The target is the anti-sigma F factor antagonist from Bacillales Family X. Incertae Sedis.

Target sequence: MFALETEKRDQVLIVRLSGELDHHTAPELRTALDRAIDGDGVRDIVLNLSALSFMDSSGIGVLLGRYKKVQSVGGRLVVCGLGPTVRRIFELAGLLKILTVAASEAEALDALGVA

Starting nanobody, numbered sequentially along the chain: QVQLVESGGGLVQAGGSLRLSCAASGRNSIFYTMGWFRQAPGKEREIVGAIATITDTTYYADSVRGRVTISRDYAQNTVYLQMNSLKPEDTAVYYCAATNRYNRDERTRESFYKYWGQGTQVTVSS

Structure prediction before any mutation:
Amino acid sequence: MFALETEKRDQVLIVRLSGELDHHTAPELRTALDRAIDGDGVRDIVLNLSALSFMDSSGIGVLLGRYKKVQSVGGRLVVCGLGPTVRRIFELAGLLKILTVAASEAEALDALGVA
Amino acid sequence: QVQLVESGGGLVQAGGSLRLSCAASGRNSIFYTMGWFRQAPGKEREIVGAIATITDTTYYADSVRGRVTISRDYAQNTVYLQMNSLKPEDTAVYYCAATNRYNRDERTRESFYKYWGQGTQVTVSS
Repeated sequence: MFALETEKRDQVLIVRLSGELDHHTAPELRTALDRAIDGDGVRDIVLNLSALSFMDSSGIGVLLGRYKKVQSVGGRLVVCGLGPTVRRIFELAGLLKILTVAASEAEALDALGVA
Repeated sequence: QVQLVESGGGLVQAGGSLRLSCAASGRNSIFYTMGWFRQAPGKEREIVGAIATITDTTYYADSVRGRVTISRDYAQNTVYLQMNSLKPEDTAVYYCAATNRYNRDERTRESFYKYWGQGTQVTVSS
């Protein structure tokens, strides 16, 4: 099962995920983020994974792809809310060396310098 | 600040067709799910159908399946409800609804939708 909810603040999009991010659901996240960047003026993304119960290589690919896509429009992607299981996946995939991780949405917004 | 405006309602004879439109506007809003609901006199408001804007996948209530189609215009942020083979039972106020949420299991519930239009009357005569 996969769900998302967003909060848009001008060029910043806060995206809250729940459920599982796998080969069935990763395309849905990809499309949602791409449309926000391409059609809705979003440049920075805060991705809250605190309610995410599972993620596989398909999910990792979407995160990395959207990280690169956001960079291409001059923005940044910050991830927050990593629980132990998802943090371990990030570690094994080397994502902690690539992605900026914050403890919360508030800290993610601070990292973006959004005021 | 978010506004949904329905149009296209009216009087139509049984067997006829009608197309409803819902124009959505508002700063800082991205709509991932849009739906159509209706309320007949003396009845609870019920889902007619919904569209997930991410996938363009649709849901239709059994009472209207095969007779209605939901579509949208990406450029104008507008969703449509095409109704064919109309019956007197379809007489109701039709409401457009929208949300910044995506969840396939919740799209039929009124509480899932944050924004609502004021409704447009559809009357189907014998």

All the structures here, and the effects of every swap, are computed predictions rather than measurements.

What does R to K at position 101 do? In the binder's CDR3 loop, R101 rests against the target's E5.

Prediction: Binding is expected to stay about the same. Lysine also lies against E5, so one long, positive side chain seems to stand in for another. The starting sequence remains the working design.

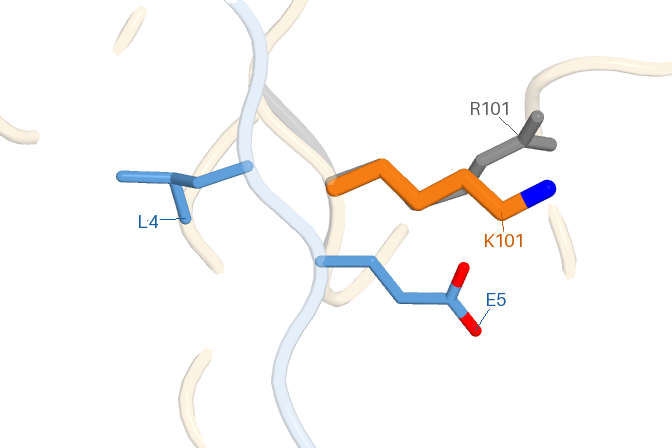
R to K at position 101, with the old side chain in gray, the new one in orange and target residues L4 and E5 in blue. Each close-up shows one of several predicted models, with close polar atoms joined by dashes; the text follows the consensus of the predictions, so the two can differ.

What about T to A at position 33? This CDR1 threonine has no steady contact with the target.

Prediction: The swap is predicted to improve binding, and it joins the working design. Alanine makes no steady contact either, but its surroundings shift. The binder's R27 gains a salt bridge to target D10, its N28 meets target R9, and its Y32 moves a hydrogen bond from the backbone of target A32 to T6. Some packing on target A32 and A36 is lost. A smaller side chain may let the loop settle differently.

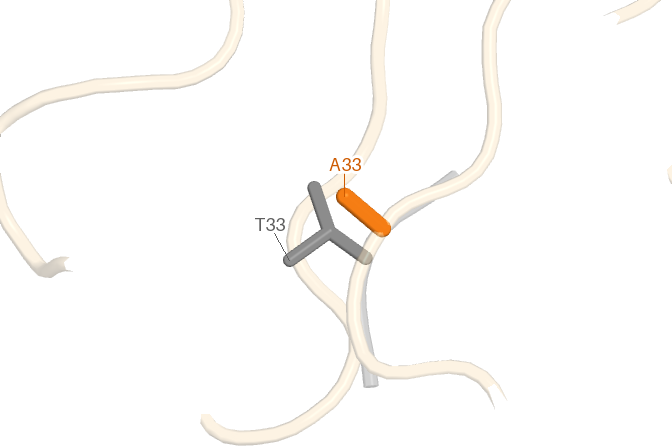
T to A at position 33, with no target residue near enough to draw.

How does Y to L at position 32 fare? In CDR1, Y32 lies against the target's strand residues L4 and T6 and hydrogen bonds to T6.

Prediction: Leucine is predicted to impair binding and is not kept. It only grazes L4 and T6, probably because it is shorter, and it has no hydroxyl for the hydrogen bond.

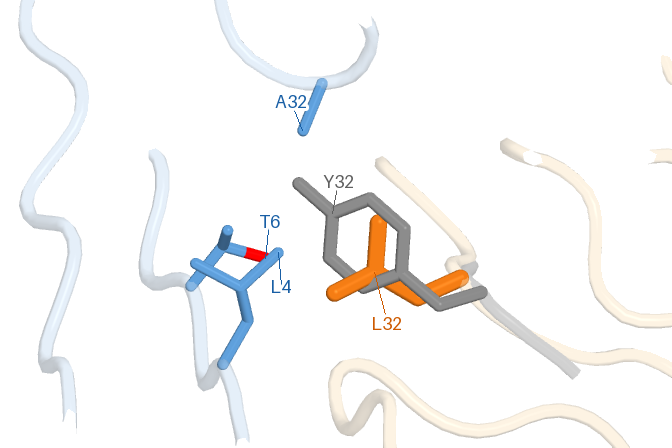
Y to L at position 32, beside target L4, T6 and A32.

And Y to F at position 32? This keeps the ring that meets target L4 and T6 and removes the hydroxyl.

Prediction: The swap is predicted to destabilize the complex greatly. The binder can no longer be placed with confidence, so there are no contacts to compare. The result suggests that the hydroxyl matters, perhaps through its bond to T6.

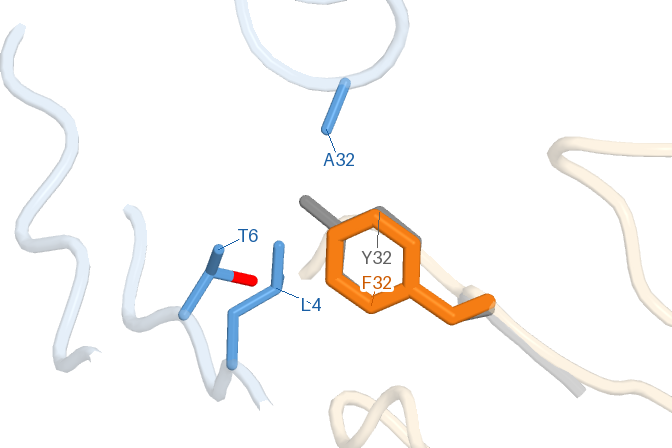
Y to F at position 32, beside target L4, T6 and A32.

What happens with I to T at position 54? This CDR2 isoleucine sits against E28 and T31 on a target helix.

Prediction: Threonine is predicted to impair binding severely, and no reliable binding arrangement emerges. Although E28 and T31 are polar, isoleucine probably covers their carbon portions, a job less suited to a smaller, polar side chain.

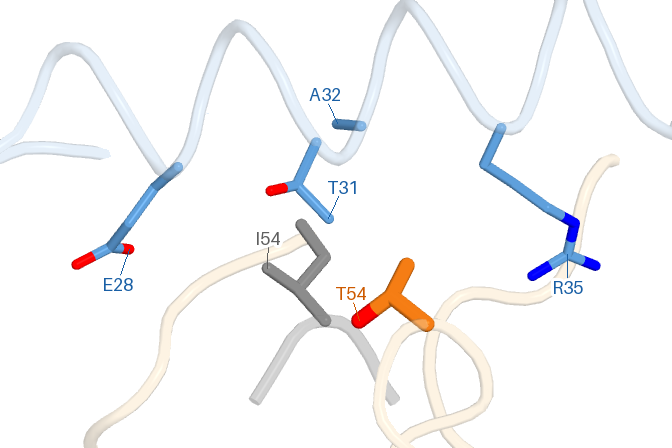
I to T at position 54, with target E28, T31, A32 and R35.

What comes of R to Y at position 101? The working design still has arginine here, touching target E5.

Prediction: Modelled binding is essentially unchanged, and arginine stays. Tyrosine touches both A3 and E5 on the target. Since arginine, lysine and tyrosine fare alike, a positive charge appears unnecessary here.

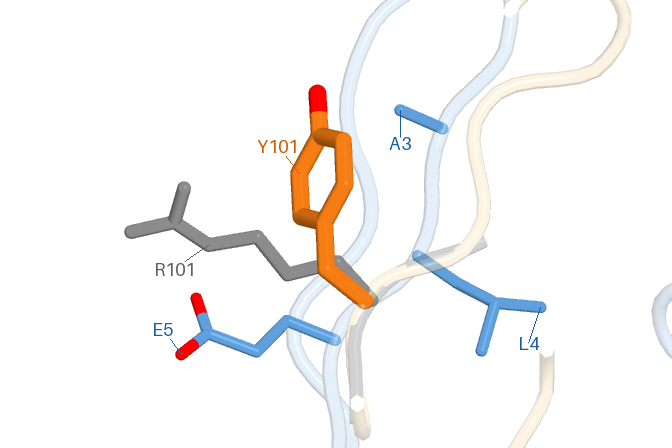
R to Y at position 101, with target A3, L4 and E5.

How about Y to N at position 102? In CDR3, Y102 pairs its backbone with that of target L4, presses against L4 and E28, and hydrogen bonds to E28.

Prediction: This design is predicted to destabilize the complex sharply, leaving the binder's placement uncertain. Asparagine can form hydrogen bonds, but it likely lacks the reach and surface to span the target's strand and helix.

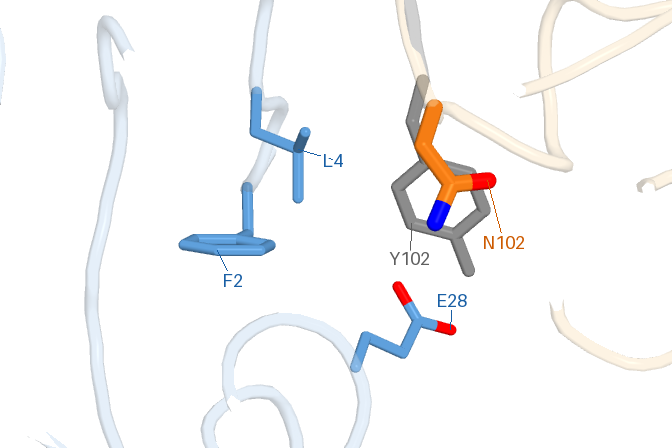
Y to N at position 102, near target F2, L4 and E28.

What does I to V at position 54 do? Valine is one carbon smaller than the isoleucine that touches target E28 and T31.

Prediction: Valine is predicted to impair binding, so isoleucine stays. The same two target residues are touched, and the contacts alone don't explain the loss. Valine may fill the space less snugly, while its nonpolar character could explain why it costs less than threonine.

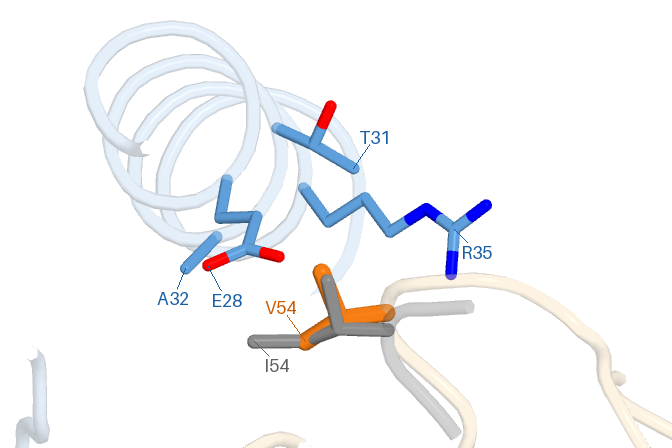
I to V at position 54, with target E28, T31, A32 and R35.

What follows from R to Y at position 107? This CDR3 arginine makes no consistent contact with the target.

Prediction: The swap is predicted to stabilize the complex, and the working design now carries both A33 and Y107. Tyrosine has no consistent target contact either, but the binder's N103 gains a hydrogen bond to the backbone of target F2. The benefit is probably indirect, through the shape of CDR3.

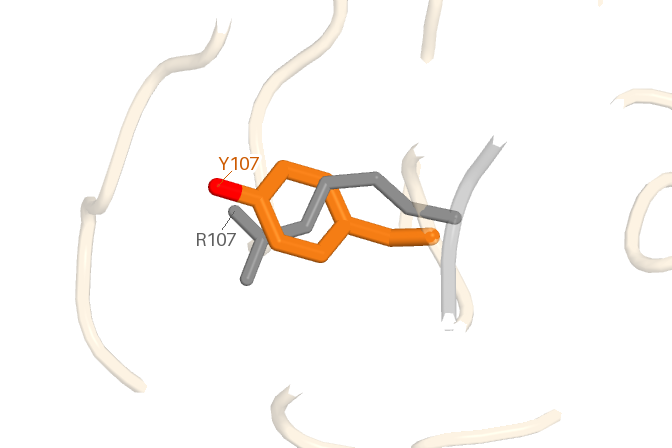
R to Y at position 107, with no target residue near enough to draw.

How does Y to R at position 32 play out? In the updated working design, Y32 touches target L4, T6 and A32 and hydrogen bonds to T6.

Prediction: Arginine is predicted to impair binding greatly. It keeps the contact and bond with T6 but loses L4 and A32, and the binder's N28 lets go of target R9 and D10. A new salt bridge from binder D56 to target R35 does not make up the difference. Bonding to T6 is apparently not enough without tyrosine's packing.

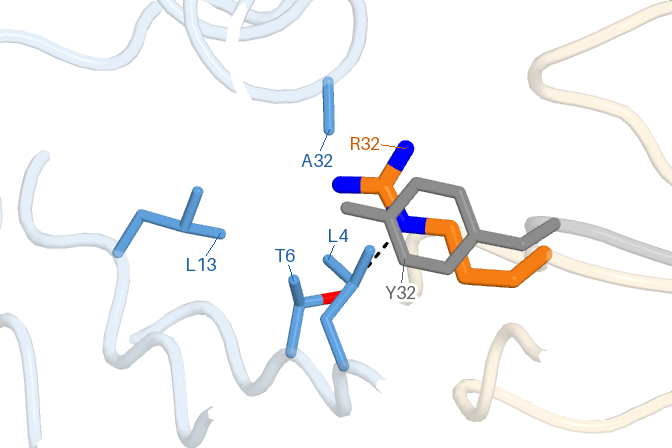
Y to R at position 32, among target L4, T6, L13 and A32.

What about N to G at position 100? In CDR3, N100 hydrogen bonds to the backbone of target T6 through both its backbone and its side chain.

Prediction: Glycine is predicted to destabilize the complex markedly. Backbone bonding to T6 survives, but the side-chain bond is gone. Three other binder links also vanish: Y32's hydrogen bond to target T6, R104's to target H24, and K114's salt bridge to target E5. Although CDR1 picks up other contacts, glycine's flexibility may loosen a loop that asparagine helped hold.

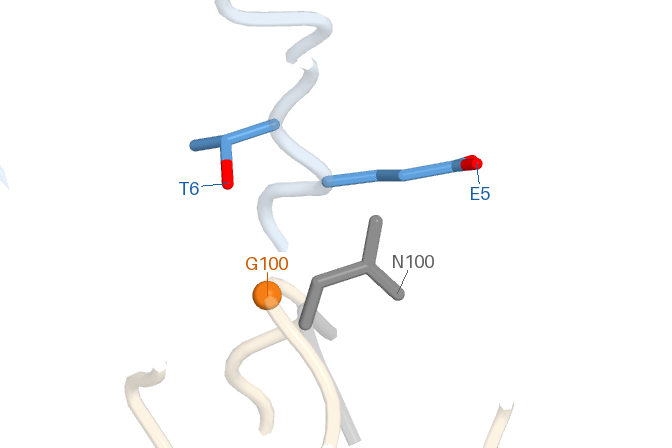
N to G at position 100, next to target E5 and T6.

What happens with Y to R at position 102? The tyrosine now nestles against target F2, L4 and E28, with its hydrogen bonds to L4 and E28 in place.

Prediction: The swap is predicted to impair binding heavily, and it yields no trustworthy model of the complex. Arginine could in principle pair with E28, but its charge probably suits the nonpolar F2 and L4 poorly.

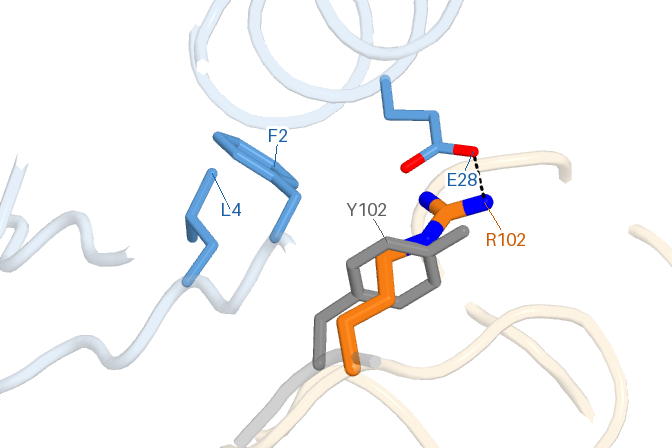
Y to R at position 102, near target F2, L4 and E28.

And Y to L at position 102? This puts a branched, nonpolar side chain where tyrosine meets target F2, L4 and E28.

Prediction: Leucine is predicted to destabilize the complex severely. It retains the backbone pairing and packing with L4 but loses F2 and E28, and the binder's I54 also slips off E28. Leucine seems too short to bridge the site.

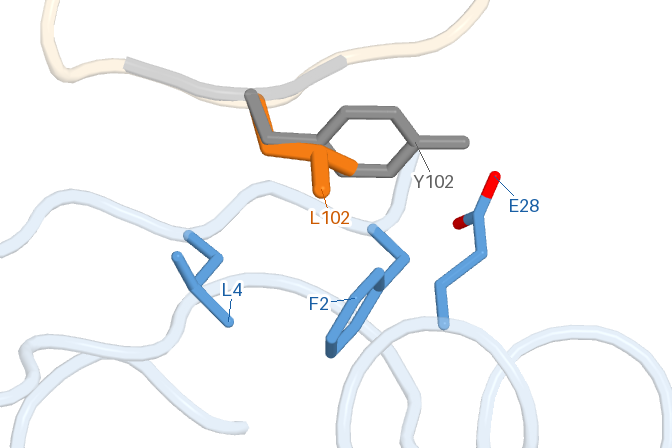
Y to L at position 102, near target F2, L4 and E28.

How does Y to M at position 102 fare? A long, flexible side chain replaces the tyrosine that contacts target F2, L4 and E28.

Prediction: This design is predicted to impair binding greatly. Methionine reaches all three residues and keeps the backbone pairing, but makes no hydrogen bond to E28. That points to tyrosine's hydroxyl, its rigid ring, or both.

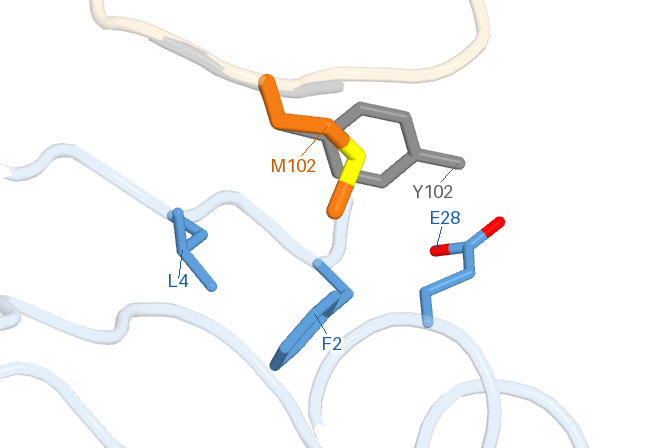
Y to M at position 102, near target F2, L4 and E28.

What does Y to Q at position 32 do? Here tyrosine lies against target L4, T6 and A32 and bonds to T6.

Prediction: Glutamine is predicted to destabilize the complex, though less than arginine at this position. It holds the hydrogen bond to T6 and touches L4, but no longer packs against T6 or A32. It appears to be only a partial mimic of tyrosine.

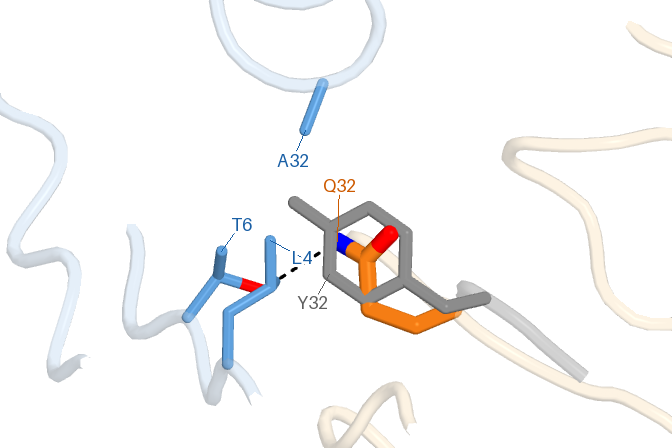
Y to Q at position 32, beside target L4, T6 and A32.

What comes of Y to S at position 32? Serine, like the tyrosine that touches target L4, T6 and A32, carries a hydroxyl.

Prediction: Serine is predicted to impair binding by a wide margin. It merely brushes T6, and the binder's I54 loses contact with target E28. A hydroxyl this close to the backbone probably cannot reach its partner.

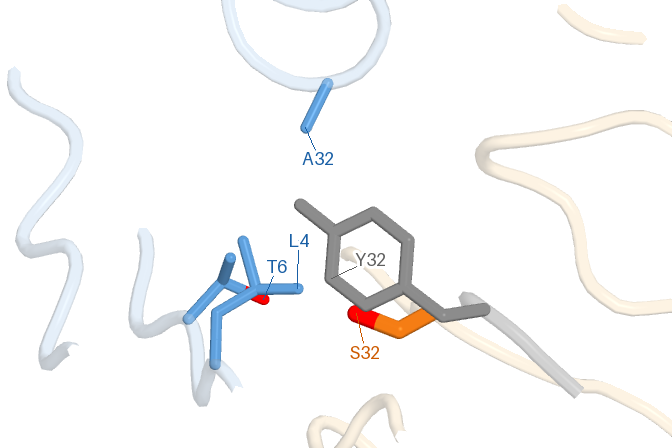
Y to S at position 32, beside target L4, T6 and A32.

The best design overall combines T to A at position 33 with R to Y at position 107. Together they are predicted to improve binding greatly over the start, with a confidently modelled interface.

Final sequence: QVQLVESGGGLVQAGGSLRLSCAASGRNSIFYAMGWFRQAPGKEREIVGAIATITDTTYYADSVRGRVTISRDYAQNTVYLQMNSLKPEDTAVYYCAATNRYNRDEYTRESFYKYWGQGTQVTVSS

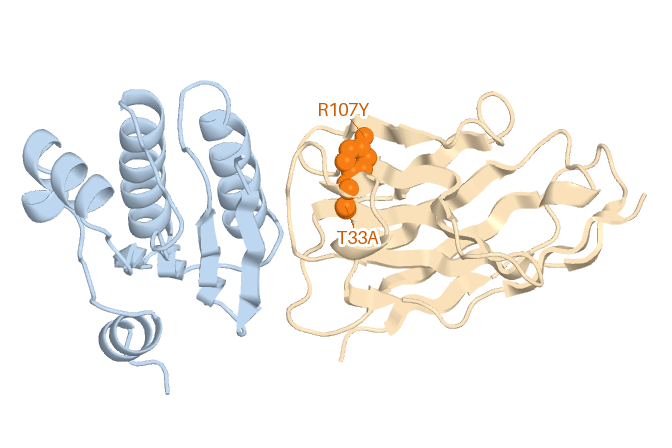
The final complex, with the target in pale blue, the binder in pale orange and the swapped side chains A33 and Y107 as orange spheres.

For this target, the predictions favor a binder that follows the strand around target L4 and T6 while reaching the helix around E28 to A32. Tyrosine is preferred at binder positions 32 and 102, where it combines broad packing with hydrogen bonds to target T6 and E28, respectively. Position 100 favors asparagine, which bonds to the strand's backbone, over glycine. Position 54 favors the nonpolar bulk of isoleucine against the helix.

Binder position 101 is tolerant, and the predicted gains come from alanine at 33 and tyrosine at 107, loop positions without steady target contacts. The swaps to avoid are those that shrink position 54 or make it polar, strip the side chain from 100, or keep only part of tyrosine's chemistry at 32 or 102.